# Editing a minibinder against a Lactobacillus helveticus protein

The target, an inorganic pyrophosphatase domain-containing protein: MLEDNVRFWQLLDHLINDSKIVIDRSKGSRHPRFHEIVYPLDYGYLNRTTSSDDEAIDVFIGSNAVKKLTAVIITVDIMKKDSEIKLLLGCSKEEKTALDFCNQTDNMQGILVSRKYK

The starting binder, 91 residues long: QKPLTRAEMRAELAQVEREVATLPAAIEGYAGGSDEALQEIRENFSEIFFHMVYFMGRRPKNFRKELLRFAENFLRIQRDRAEELRRRLAQ

Here is the predicted structure of the unmutated complex.
């Protein structure tokens, strides 16, 4: 099970610690060009990382006081033709919100994998 | 997720067939620079527009090229969906 793979989570922690989190869409804000688009959580990226389309790895920032990696969402998107990993930092109360954001169309779906801290 | 009834499948097929019939002209028009074709996509194919805006990179280097790419992929998806619905309704 991915949730029991300590090394996987440790590598993500390392990647986060070696990067800078940049928030470029605040919770409740509108997209700068398409104002009908509202972001349900602080949303940003890990600078100096690569995911798809030469873009950095996306992150959601939740309401926990400590912004630790609490989960990931792994998406498959047949309109974009890719799969991505999105990191949930401090999101123990917002996992459904982040997942619903990813699942707004039939052409993209995510699965949530929660981290187990021992 | 409930299976679709046959009436729901016929309604979806009709909608998908309308999309398959009209989207190619909008794609061609937008590729040729038509603002009217962009508006057609935004208004009548909003799933393409929504999907691209929400899930593509934050700073697309070529918005027009990427919207066309998403629209072509959506057209392919809808053609496959129509074929699937036709097969299920023929059973």
């Amino acid at each position: 099970m991915l949730e029991d793979n300590v090394r996987f989570w440790q590598l993500l922690d390392h990647l986060i610690n070696d990067s800078k989190i940049v928030i470029d869409r605040s919770k409740g804000s509108r997209h700068p060009r398409f104002h009908e688009i509202v972001y349900p959580l602080d949303y940003g990226y890990l600078n100096r990382t690569t995911s798809s389309d030469d873009e950095a790895i996306d992150v959601f920032i939740g309401s926990n006081a400590v912004k630790k990696l609490t989960a990931v969402i792994i998406t498959v998107d047949i309109m974009k033709k890719d799969s991505e990993i999105k990191l949930l930092l401090g999101c123990s109360k917002e996992e459904k919100t982040a997942l619903d954001f990813c699942n707004q169309t039939d052409n993209m779906q995510g699965i949530l994998v929660s981290r187990k801290y021992k | 997720q409930k299976p679709l009834t046959r009436a729901e499948m016929r309604a979806e097929l009709a909608q998908v067939e309308r999309e398959v019939a009209t989207l190619p002209a909008a794609i061609e028009g937008y590729a040729g620079g038509s603002d009217e074709a962009l508006q057609e996509i935004r208004e009548n194919f909003s799933e393409i527009f929504f999907h691209m805006v929400y899930f593509m990179g934050r700073r697309p280097k070529n918005f027009r090229k990427e919207l066309l790419r998403f629209a072509e992929n959506f057209l392919r998806i809808q053609r496959d969906r129509a074929e699937e619905l036709r097969r299920r309704l023929a059973q």

The binder's helix 3, helix 4 and connecting loop face a site where the target's hydrophobic Phe34, Ile37 and Met79 lie among charged and polar residues. All structures and binding changes here come from computation, not laboratory measurement. Each step edits the template, meaning the best design so far.

## Arg42 to Asn, Gly57 to Asn

Problem: Arg42 in helix 2 has no stable partner, and loop residue Gly57 grazes target Glu55. Should making both Asn be considered a downgrade?

Solution: No, the prediction is essentially a lateral move, and the template stays. Asn42 brushes target Arg33 and Phe34, while Asn57 meets target Asp24 and Tyr43, to no evident benefit.

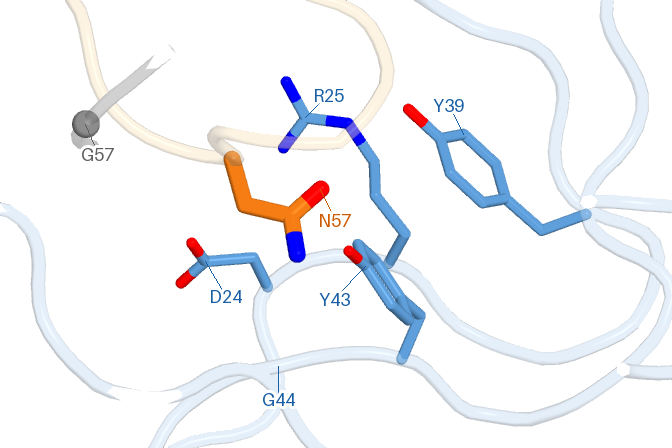
Gly57 to Asn near target Asp24 and Tyr43, with the old residue gray, the new orange and the target blue. Here and below, any dashes link polar atoms that lie close in one sampled model; the text follows the consensus of the predictions, so the two can differ.

## Phe55 to Ser

Problem: Phe55 in helix 3 rests against target Cys102 and Met108, its backbone hydrogen-bonding to target Lys80. Might the Ser variant be expected to bind more poorly?

Solution: No; it is predicted to bind far better and becomes the template. Ser55 hydrogen-bonds to target Asp77, although binder Glu47 loses its bond to target Asn107. A small hydroxyl probably suits the carboxylate's surroundings better than a bulky ring.

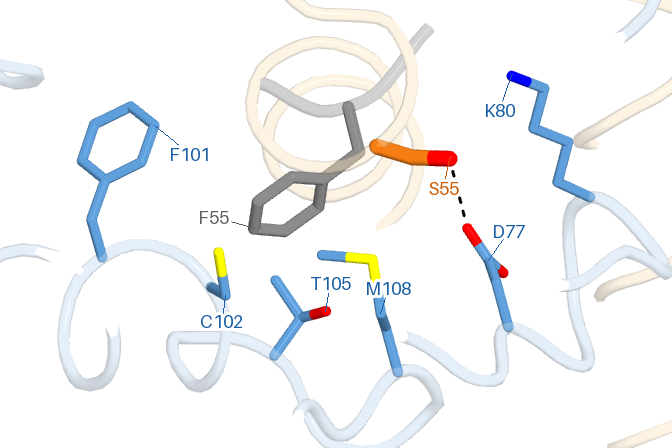
Phe55 to Ser, with target Asp77, Cys102 and Met108.

## Arg58 to Met, Phe70 to Ser

Problem: Loop residue Arg58 touches target Asp24 and Tyr45; Phe70 in helix 4 covers target Met79 and Lys80. With Met and Ser respectively, does the binder become less sticky?

Solution: Yes, far less sticky, as modelled. Met58 shifts to target His31 and Phe34, and Ser70 keeps only target Met79. Losing a positive charge near acidic residues and losing the ring may both matter.

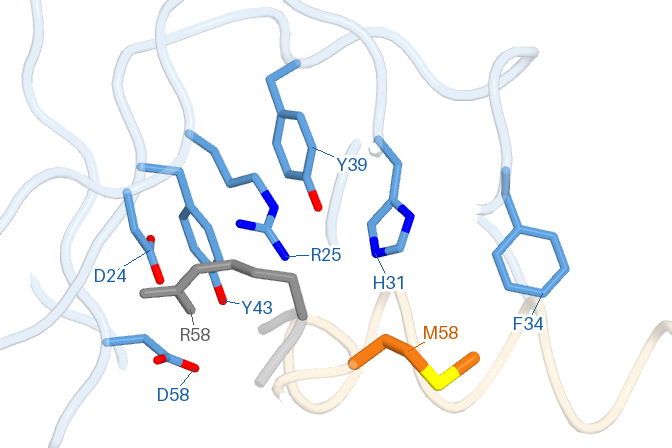
Arg58 to Met, with target Asp24, His31 and Phe34.

## Phe49 to Lys, Arg69 to His, Phe70 to Tyr

Problem: Phe49 in helix 3 touches target Phe34. In helix 4, Arg69 pairs with target Asp53 and bonds to target Lys80's backbone, while Phe70 covers target Met79 and Lys80. Do Lys, His and Tyr here affect binding at all?

Solution: Yes, they weaken predicted binding. Lys49 adds a salt bridge to target Glu36, but His69 holds neither partner and Tyr70 leaves target Met79. The helix 4 losses plausibly outweigh the gain.

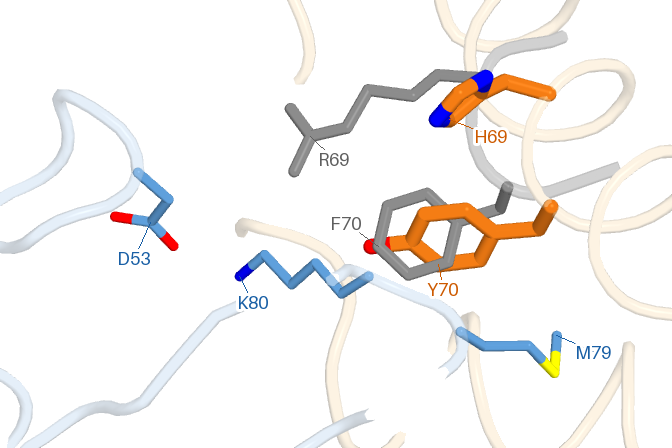
Phe70 to Tyr and Arg69 to His, with target Asp53, Met79 and Lys80.

## Phe50 to Glu, Phe70 to Ala, Ile77 to Leu

Problem: Phe50 in helix 3 meets target Phe34, Glu36 and Ile37; Phe70 and Ile77 in helix 4 share target Met79. Is the variant with Glu, Ala and Leu an upgrade or a downgrade?

Solution: A large predicted downgrade. Glu50 and Ala70 only skim the target, while Leu77 keeps target Ile78 and Met79 but loses Asn107. Removing two aromatic surfaces is the likely cost.

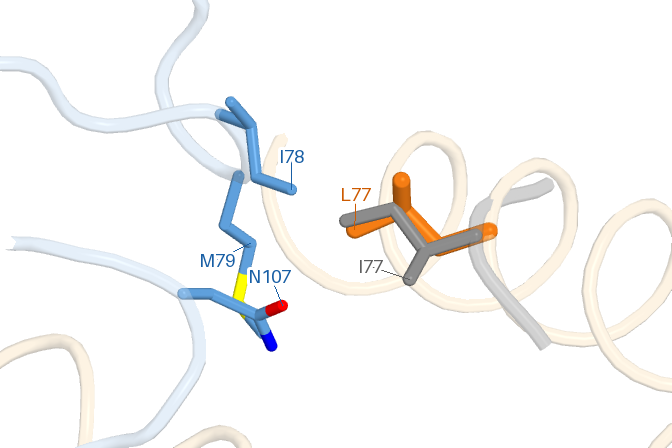
Ile77 to Leu, with target Ile78, Met79 and Asn107.

## Pro24 to Gly, Tyr54 to Ile, Arg76 to Glu

Problem: Pro24 in helix 1 has no lasting contact, Tyr54 in helix 3 touches target Ile37, Phe101 and Gln104, and Arg76 in helix 4 sits near target Lys81. Should substituting Gly, Ile and Glu count as a downgrade?

Solution: No, it is a computed upgrade, and all three edits enter the template. Glu76 forms a salt bridge with target Lys81, Ile54 trades target Gln104 for Cys102 and Thr105, and Gly24 remains unengaged. Turning repulsion into attraction probably helps, though no edit is tested alone.

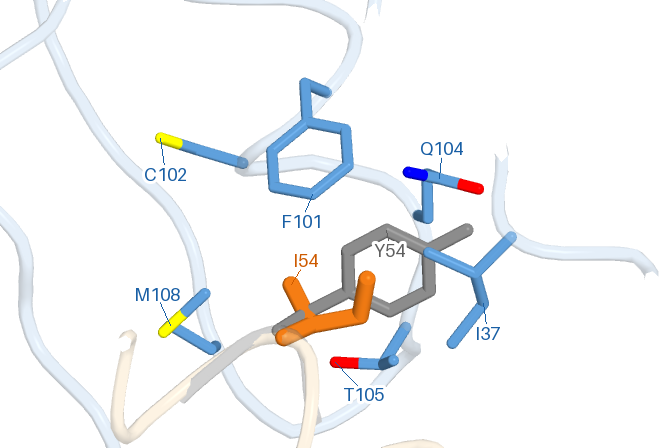
Tyr54 to Ile, with target Ile37, Phe101, Cys102 and Thr105.

## Ser55 to Ile, Arg58 to Leu

Problem: Ser55 hydrogen-bonds to target Asp77 and, through its backbone, Lys86; Arg58 now engages target Tyr45 and Glu55. Might the variant with Ile and Leu bind more poorly?

Solution: Yes, much poorer binding is expected. Ile55 leans on target Met108, and Leu58 hardly reaches target Arg25 and His31. Hydrocarbon side chains cannot replace the lost polar bonds, which may explain the drop.

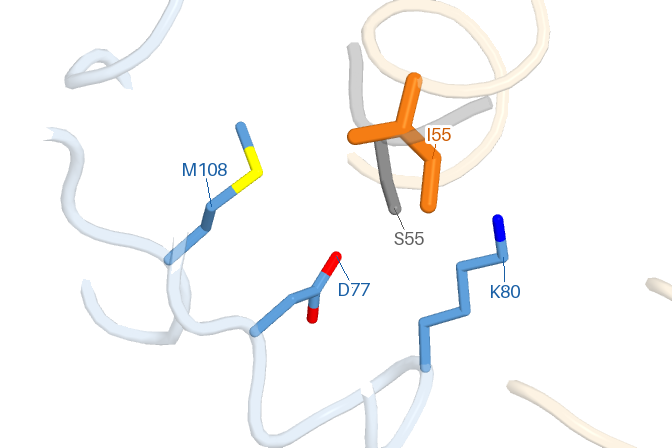
Ser55 to Ile, with target Asp77 and Met108.

## His51 to Arg, Arg58 to Lys, Phe63 to Asp

Problem: His51 in helix 3 hydrogen-bonds to target Asp77 and Thr105, Arg58 pairs with target Glu55, and Phe63 in helix 4 grazes target Arg33. With Arg, Lys and Asp, is the binder less sticky?

Solution: Yes, it is predicted to be less sticky. Arg51 bonds to target Asp106 and Asn107 instead, Lys58 pairs with target Asp58, and Asp63 has no partner. Arginine may be too long to reproduce histidine's fit, though the other edits could contribute.

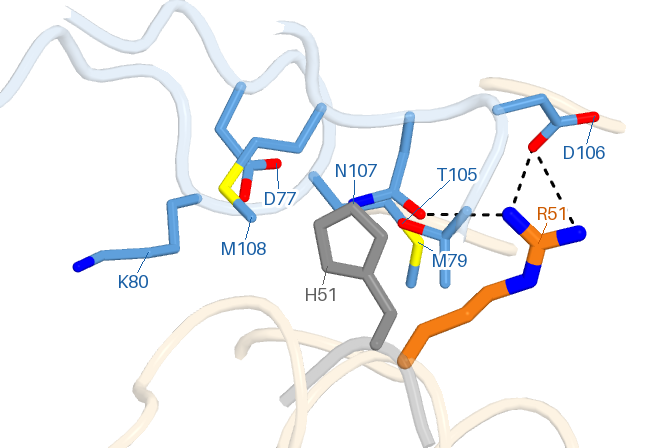
His51 to Arg, with target Asp77, Thr105 and Asp106.

## Phe50 to Val, Phe74 to Lys, Ile77 to Gln

Problem: Phe50 spans target Glu36, Ile37, Gln104 and Thr105; Phe74 and Ile77 in helix 4 touch target Met79. Does substituting Val, Lys and Gln do anything to binding?

Solution: Yes, it greatly weakens modelled binding. Val50 reaches only target Phe34 and Ile37, Lys74 stays against target Met79, and Gln77 exchanges hydrophobic packing for a hydrogen bond to target Asn107. Reduced nonpolar coverage is a likely cause.

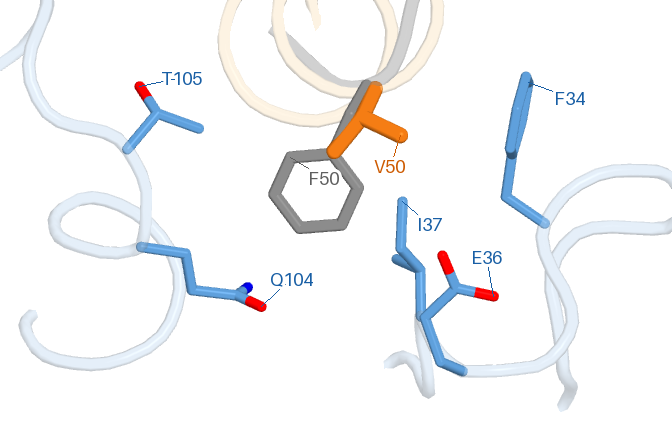
Phe50 to Val, with target Phe34, Ile37 and Gln104.

## Ile48 to Trp, Val53 to Leu

Problem: In helix 3, Ile48 brushes target Met79, and Val53 nestles against target His31, Phe34 and Ile37. Are Trp and Leu here an upgrade or a downgrade?

Solution: A large computed downgrade. The binder cannot be placed reliably, so its contacts offer no explanation. Crowding by the larger side chains is only a guess.

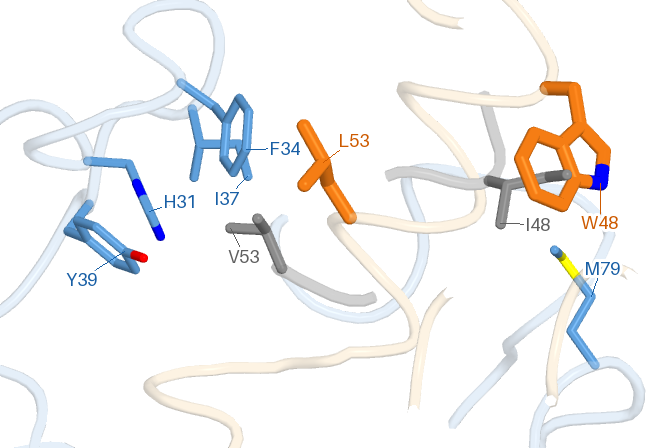
Val53 to Leu and Ile48 to Trp, with target His31, Phe34, Ile37 and Met79.

## Ile48 to Phe, Phe49 to Leu

Problem: Ile48 lightly touches target Met79, and Phe49 lies against target Phe34. Should the variant with Phe and Leu be considered a downgrade?

Solution: Yes, a large one is predicted. Both new residues pack against those same partners, but binder His51 loses its hydrogen bonds to target Asp77 and Thr105. Added bulk at binder position 48 may displace it.

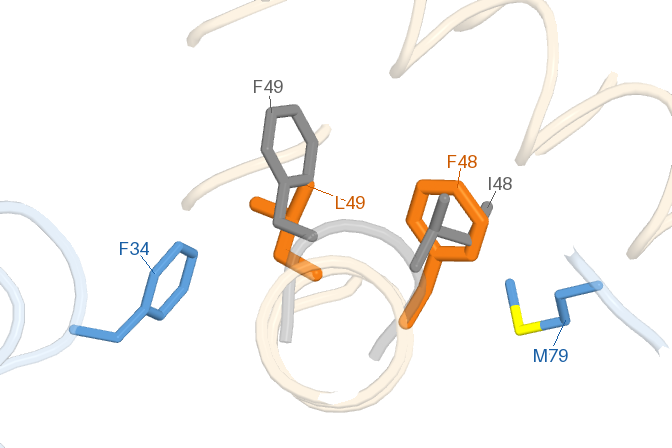
Phe49 to Leu and Ile48 to Phe, with target Phe34 and Met79.

## His51 to Asp, Arg69 to Lys

Problem: His51 bonds to target Asp77 and Thr105, and Arg69 to target Asp53 and Lys80. Might Asp and Lys be expected to give poorer binding?

Solution: Yes, far poorer binding is expected. Asp51 merely touches target Thr105, and Lys69 keeps only the salt bridge to target Asp53. Repulsion between binder Asp51 and target Asp77 plausibly compounds the lost bonds.

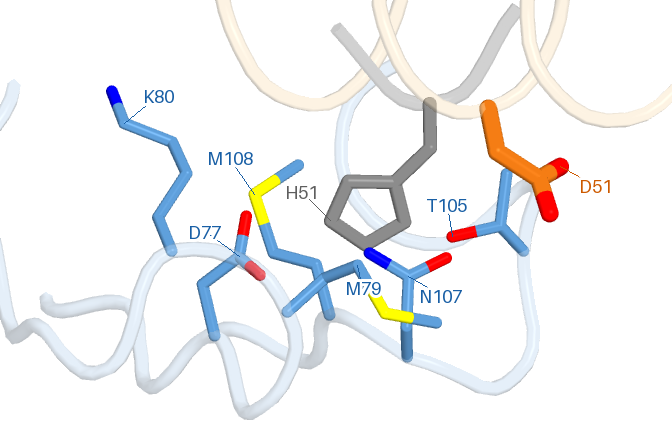
His51 to Asp, with target Asp77 and Thr105.

## Phe49 to Glu, Arg59 to Pro

Problem: Phe49 rests on target Phe34, while loop residue Arg59 has no regular partner. With Glu and Pro, does the binder become less sticky?

Solution: No, it is modelled as stickier, and both edits join the template. Glu49 keeps target Phe34 and adds a salt bridge to target Arg33. Pro59 makes no lasting contact but might stiffen the loop, so either edit could be responsible.

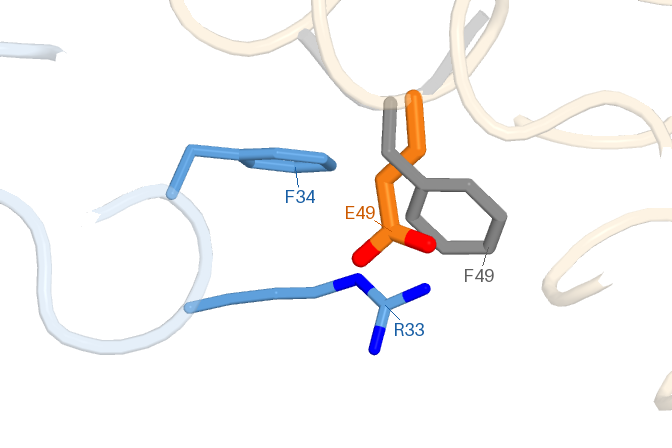
Phe49 to Glu, with target Arg33 and Phe34.

## Phe70 to Ser

Problem: Phe70 covers target Met79 and Lys80. Does changing it alone to Ser do anything to binding?

Solution: Yes, it weakens predicted binding. Ser70 retains only target Met79, and binder Ser55 loses its bond to target Asp77. The ring probably helps seat the wider interface.

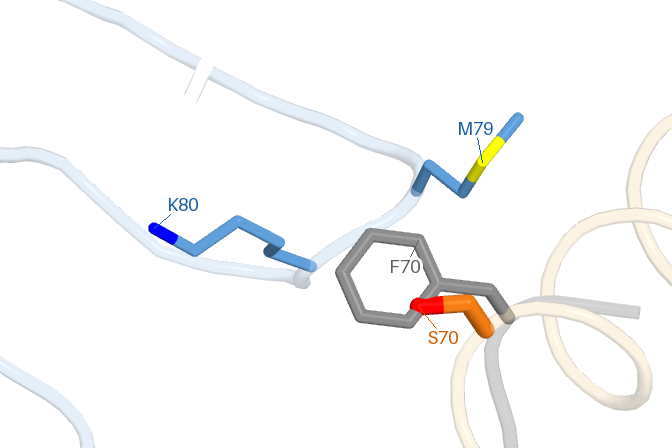
Phe70 to Ser, with target Met79 and Lys80.

## Ile54 to Val

Problem: Ile54 contacts target Ile37, Phe101, Cys102, Gln104 and Thr105. Is Val an upgrade or a downgrade?

Solution: Neither; the computed move is sideways, and the template stays. Val54 keeps just target Gln104 and Thr105, suggesting that the other contacts contribute little.

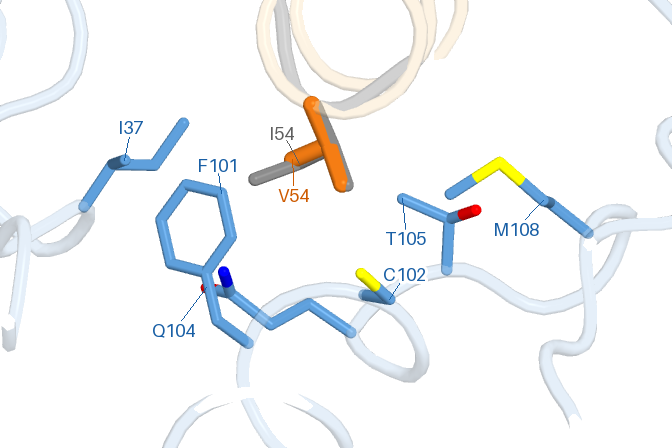
Ile54 to Val, with target Phe101, Gln104 and Thr105.

## Glu49 to Tyr, Arg69 to Glu, Glu76 to Trp

Problem: Glu49, Arg69 and Glu76 form salt bridges with target Arg33, Asp53 and Lys81 respectively. Should substituting Tyr, Glu and Trp count as a downgrade?

Solution: Yes, a predicted downgrade. Tyr49 still touches target Arg33 and Phe34, but Glu69 and Trp76 disengage. The lost charge pairs likely account for it, in unknown shares.

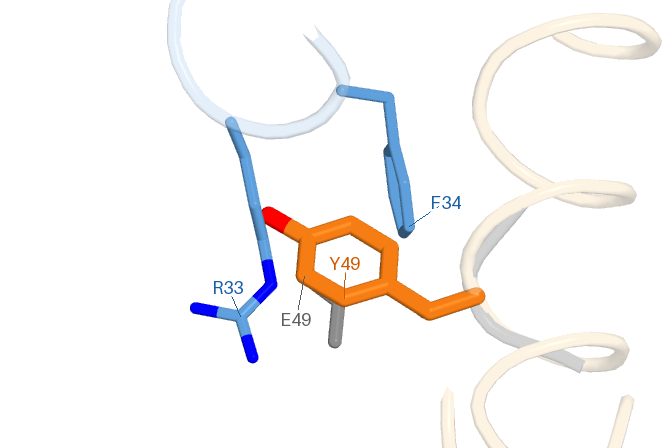
Glu49 to Tyr, with target Arg33 and Phe34.

## What this target wants

The best design carries Pro24 to Gly, Phe49 to Glu, Tyr54 to Ile, Phe55 to Ser, Arg59 to Pro and Arg76 to Glu. It is predicted to bind far better than the start, with a confidently modelled interface.

Its sequence: QKPLTRAEMRAELAQVEREVATLGAAIEGYAGGSDEALQEIRENFSEIEFHMVISMGRPPKNFRKELLRFAENFLEIQRDRAEELRRRLAQ

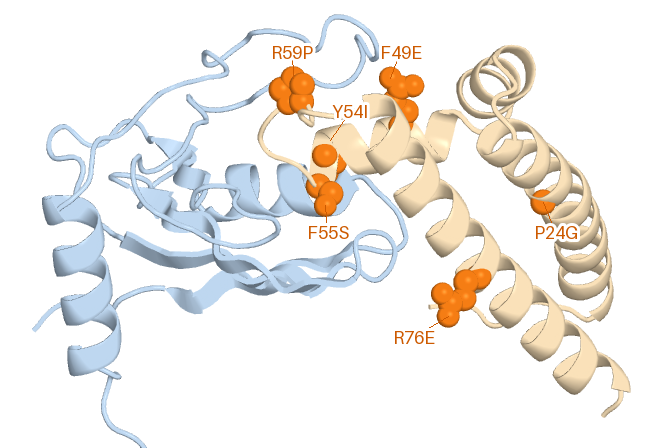
The final complex, with the target pale blue, the binder pale orange and side chains differing from the start as orange spheres.

The predictions favor compact hydrogen-bonding side chains, binder His51 and Ser55, facing target Asp77. Around them they favor hydrophobic cover: binder Phe50 and Val53 on target Phe34 and Ile37, and binder Phe70, Phe74 and Ile77 on target Met79. They also favor complementary charges, with binder Glu49 and Glu76 opposite target Arg33 and Lys81, and binder Arg58 and Arg69 beside the target's carboxylates. Binder position 54 accepts Ile or Val.

Single edits support Ser55 and Phe70 directly; the other preferences are inferred from combined edits. On that evidence, the predictions favor avoiding bulky side chains at binder positions 48 and 55, a negative charge at 51 or 69, and smaller or more polar replacements for the binder's Phe50 and Phe70.